Q: A phenylalanine sits among the helices that form this site on the target, an acyl carrier protein from Streptomycetaceae. The binder is a nanobody.

The target sequence: MADLRADVVAFLRSRRPDLADIPPDLDLIEAEILDSLGFMVLLTLLEERTGHEFDLDTVTREDYRTLARMEERLLARLPDPGPGSGARLPAAGPGGREGRA

The starting design: QVQLVESGGGLVQAGGSLRLSCAASGFTGKPIITWWYRQAPGKEREWVAAITLRRGRTWYADSVKGRFTISRDNAKNTVYLQMNSLKPEDTAVYYCNVVELIRPFIVQDYWGQGTQVTVSA

What kind of evidence is there?

A: All structures and binding effects here are computed predictions, not experimental findings.

Q: The first round is K30R/I33E/P104R in the binder. K30 forms a salt bridge with target E48, I33 rests on target V41 and T44, and P104 has no steady contact. Is the set favourable or unfavourable?

A: Favourable, as predicted, and all three carry forward. The pose shifts: R30 keeps the bridge, E33 touches V41 and hydrogen-bonds to T44, and R104 pairs with target D7, though close to like-charged R49. Binder W35 leaves V41, and binder W47 leaves target L37. The new polar pairings may help, but no replacement is isolated.

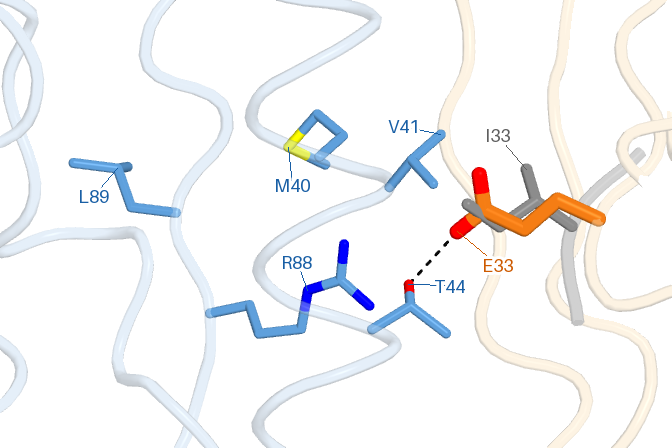
I33E is shown near target M40, V41 and T44, with the old side chain gray, the new one orange and target residues blue. Only one of the repeated predictions is pictured each time, with dashes for its possible hydrogen bonds; the text follows the consensus of the predictions, so the two can differ.

Q: Next is T52G/F105L. T52 in CDR2 grazes target T44, while F105 in CDR3 nestles among target D7, F11, L42, L45, L46 and R49. True or false: this binds less well than the best design so far.

A: True, predicted binding is far worse. No reliable pose emerges. Leucine may underfill that largely hydrophobic pocket, though glycine could also loosen CDR2.

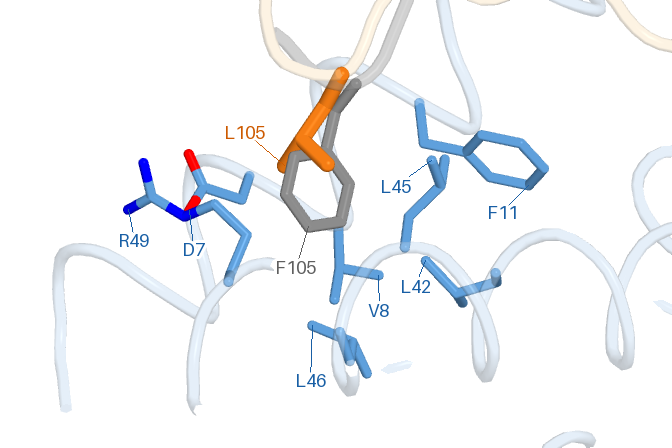
F105L is shown with target F11, L42, L45 and L46.

Q: In I32M/R57I/F105L, I32 touches target L45, R57 bridges to target E47, and F105 occupies its pocket. How would the binder fare?

A: Likely far worse than the best design so far. It has no dependable placement; losing the ring, the salt bridge or both could be responsible.

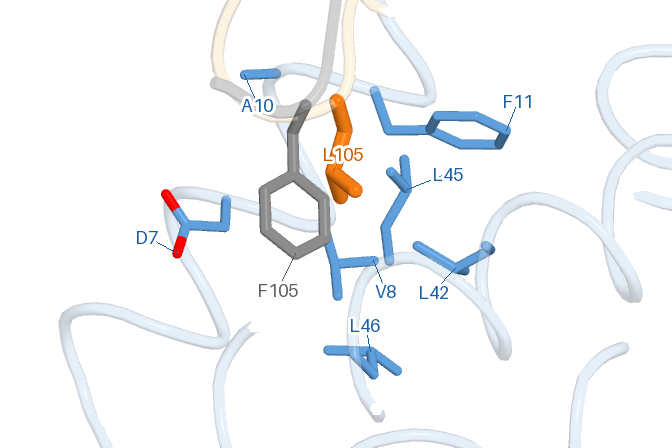
F105L is overlaid on the earlier pose beside target F11, L42 and L45.

Q: E33D/F105T/V107Y changes the partner of target T44, the pocket residue, and V107, which lies against target F11 and V41. Does it bind more or less avidly?

A: Much less avidly, by prediction. With no trustworthy pose, the cause is uncertain, but small, polar threonine seems poorly suited to a leucine-lined pocket.

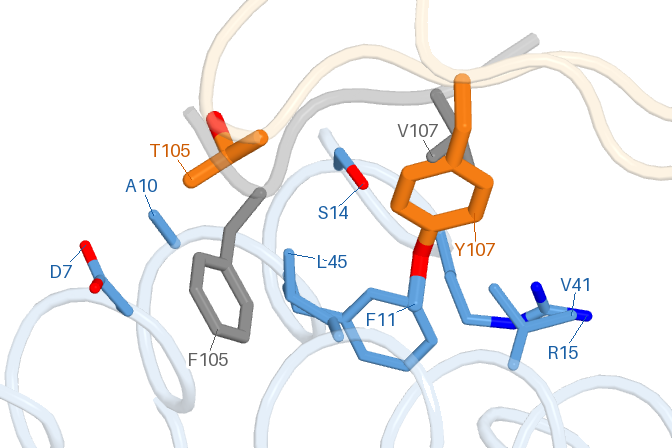
F105T and V107Y appear with target F11, S14, V41 and L45.

Q: R57P alone replaces the arginine paired with target E47. Would it be preferred?

A: No, the best design so far is predicted to bind better. The pose moves and P57 makes no lasting contact. The missing bridge probably matters, and proline may also strain CDR2.

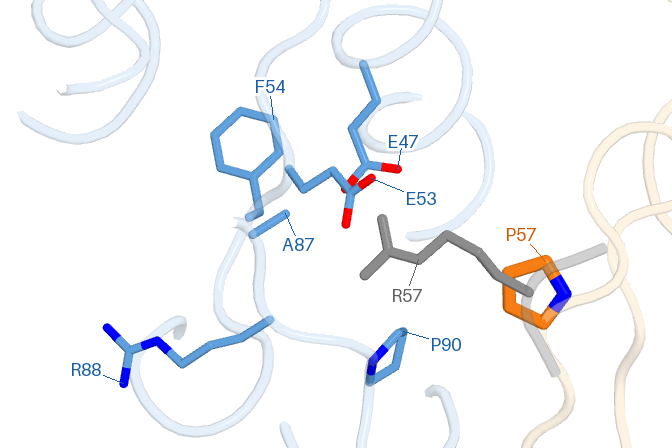
R57P is shown near target E47, E53 and F54.

Q: E33 in CDR1 touches target V41 and hydrogen-bonds to T44. Does E33Y compromise recognition?

A: Yes, predicted recognition suffers. Y33 touches both residues and keeps the hydrogen bond, so the contacts do not explain the loss. The pose shifts, perhaps to accommodate the ring.

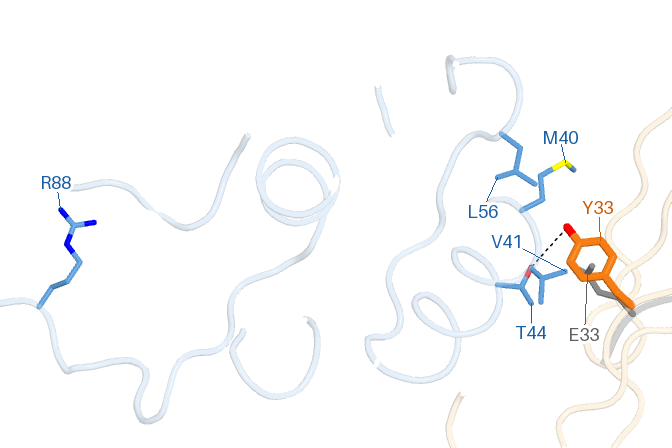
E33Y is shown with target M40, V41 and T44.

Q: In I32N/I106R, the old isoleucines lean on target L45 and S14, respectively. Favourable or unfavourable?

A: Unfavourable in the prediction. N32 only brushes target T44, L45 and E48, and R106 hardly reaches S14. In the shifted pose, binder E33, Y37 and W47 gain packing, but binder L101 leaves L45. Poorer cover of that target leucine may be the cost.

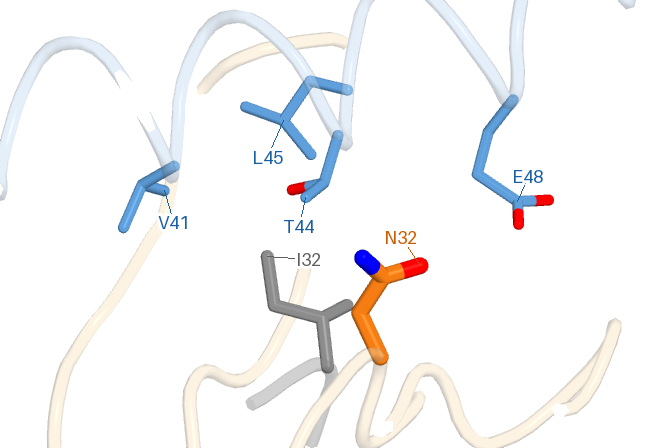
I32N appears beside target T44, L45 and E48.

Q: V99 in CDR3 sits against target V41. True or false: V99W weakens binding.

A: False; it is predicted to bind better and is kept. As the pose adjusts, W99 reaches target R15 as well as V41, binder W35 regains V41, and binder D109 bridges to R15. The broad indole probably suits a gap between a hydrophobic side chain and an arginine.

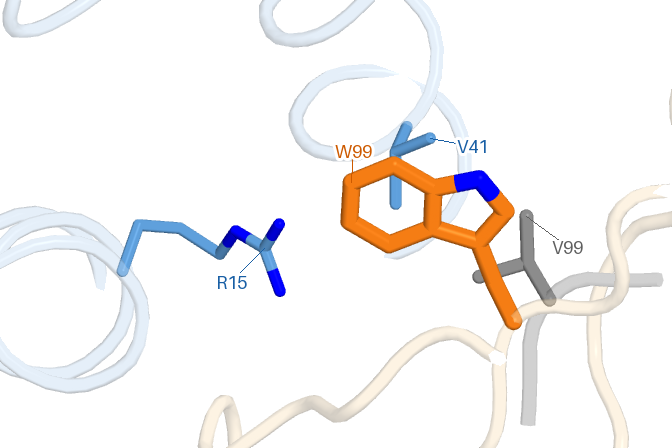
V99W is shown with target R15 and V41.

Q: Were W99R to replace that tryptophan against target R15 and V41, how would the binder fare?

A: Likely far worse, and no convincing pose is found. Arginine presumably sacrifices the ring's packing while bringing positive charge up to R15.

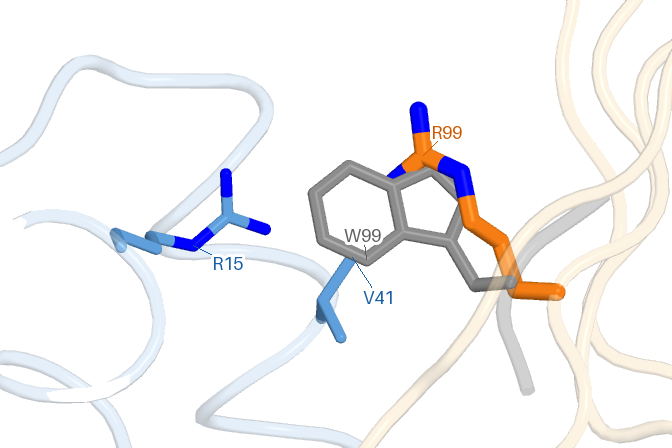
W99R is shown with target R15 and V41.

Q: E33Q/F105L alters the hydrogen-bond partner of target T44 and the pocket residue, whose backbone now also bonds to that of target F11. Is binding more or less avid?

A: It is expected to be far less avid. The pose is unresolved, and the two effects cannot be separated here.

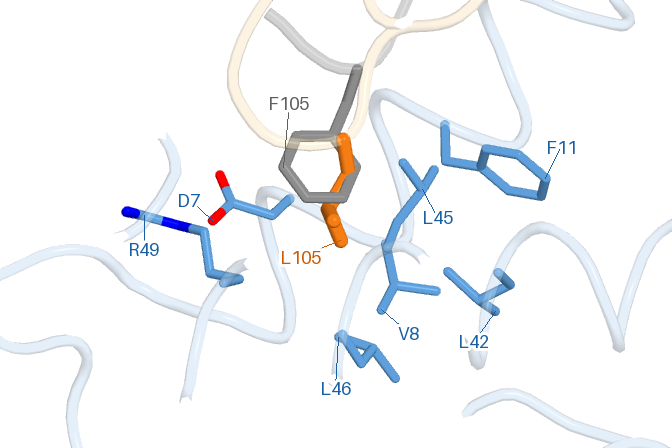
F105L appears among target D7, F11, L45 and R49.

Q: R55 bridges to target E47 and E53. V107 touches target F11 and R15, with a backbone hydrogen bond to S14. Would R55L/V107S be preferred?

A: No, the best design so far is modelled to bind far better. The variant lacks a credible pose. Lost charge pairing, lost hydrophobic cover of F11, or both could explain it.

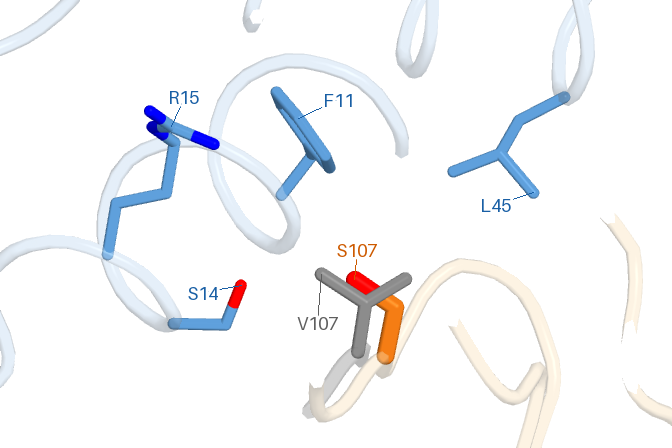
V107S is shown near target F11, S14 and R15.

Q: Does F105L by itself, in the pocket around target F11, L42, L45 and L46, compromise recognition?

A: Yes, severely in the prediction, leaving no reliable pose. This isolates the position: hydrophobicity alone seems insufficient, and the pocket probably needs the size and flat face of the ring.

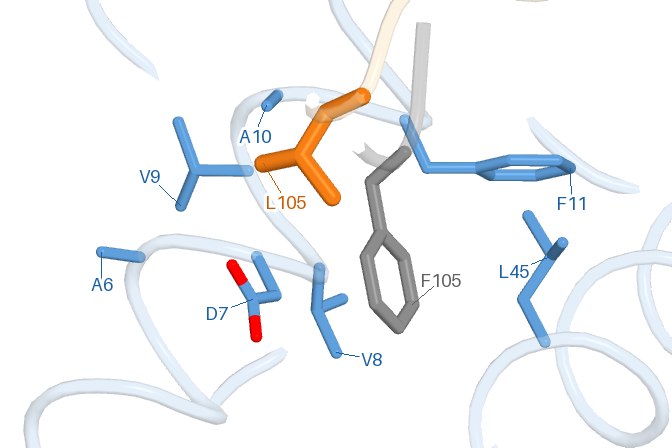
F105L is laid onto the earlier pose near target D7, F11 and L45.

Q: In T58I/L101I/F105E, T58 has no stable contact, L101 touches target L45, and F105 fills the pocket. Favourable or unfavourable?

A: Strongly unfavourable, as computed, with no dependable placement. Burying a carboxylate among leucines is the likeliest problem, though the other replacements may contribute.

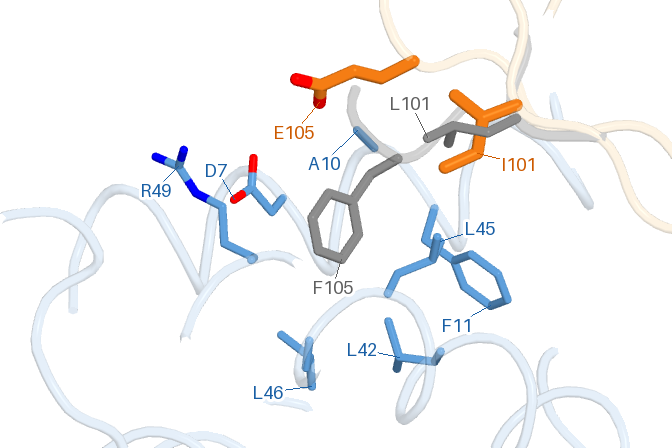
F105E and L101I are overlaid on the earlier pose with target F11, L42, L45 and R49.

Q: L101 rests on target L45, and I106 on target A10 and S14. True or false: L101E/I106V binds less well than the best design so far.

A: False; predicted binding improves, and both carry forward. E101 still touches L45, V106 keeps only S14, and binder R54 loses its bridge to target E48. These contacts do not account for the gain.

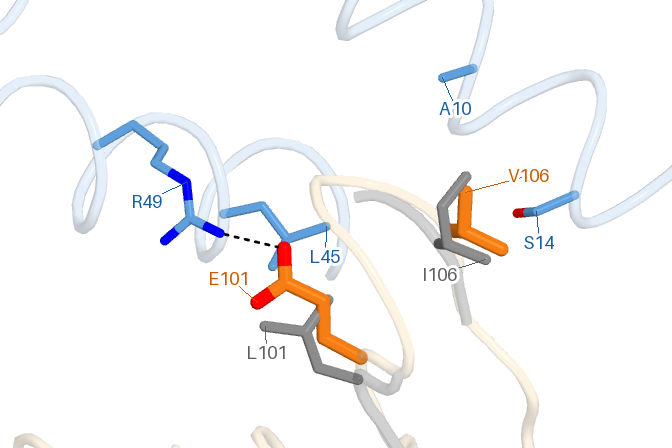
I106V and L101E appear with target A10, S14, L45 and R49.

Q: In CDR1, T34 makes no steady contact, while W35 lies on target L37 and V41. How would T34V/W35L fare?

A: Likely better, and the pair is kept. V34 also lacks a steady contact, and L35 retains only L37. However, binder E33 regains V41 and binder W99 adds target F11 and G38. The smaller leucine may let W99 settle in, although V34 could contribute indirectly.

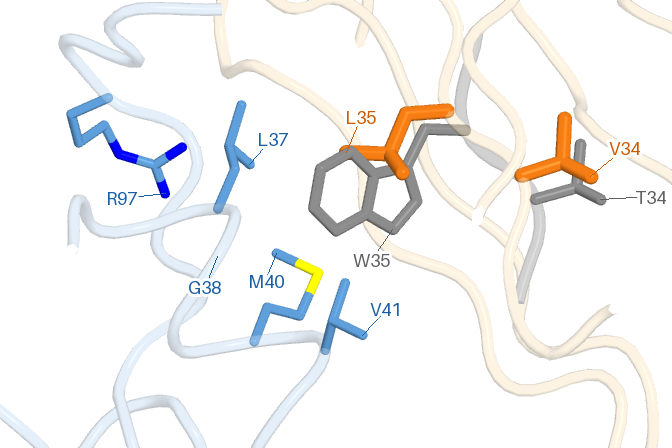
W35L and T34V are shown near target L37, G38, M40 and V41.

Q: R55 now just skims target E47, G51 and H52. R104 bridges to target D7 and touches R49, and V107 meets target F11 and S14. Does R55N/R104M/V107I bind more or less avidly?

A: Less avidly, by prediction. N55 has no persistent contact, M104 keeps only R49, and binder E33 loses its hydrogen bond to target T44. I107 retains its contacts and adds target L45, which apparently cannot offset the lost polar pairings.

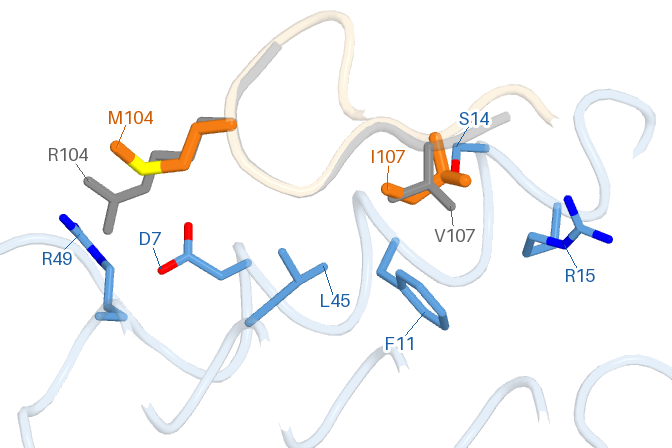
V107I and R104M appear with target D7, F11, L45 and R49.

Q: Which design is best overall?

A: The one carrying K30R/I33E/T34V/W35L/V99W/L101E/P104R/I106V. It is predicted to bind far better than the start, with a confidently modelled interface.

Its sequence: QVQLVESGGGLVQAGGSLRLSCAASGFTGRPIEVLWYRQAPGKEREWVAAITLRRGRTWYADSVKGRFTISRDNAKNTVYLQMNSLKPEDTAVYYCNVWEEIRRFVVQDYWGQGTQVTVSA

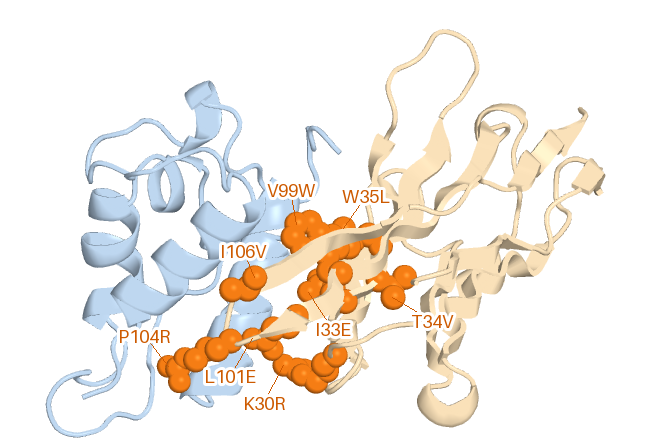
The whole final complex shows the target in pale blue, the binder in pale orange, and side chains that differ from the start as orange spheres.

Q: What does this target want from a binder?

A: The predictions favour an aromatic core in CDR3: F105 in the pocket of target F11, L42, L45 and L46, and W99 across target F11, R15, G38 and V41. Single replacements support both, along with binder R57, which pairs with target E47, and glutamate over tyrosine at binder position 33, beside target T44.

Combined replacements give weaker support for hydrophobic side chains at binder positions 32, 35 and 107, covering target L45, L37 and F11, respectively. Around them, the favoured design matches charges, with binder R30, R104 and D109 facing target E48, D7 and R15.

The predictions argue against proline at binder position 57, arginine at 99, and trading the ring at 105 for a smaller or polar side chain, even one as hydrophobic as leucine.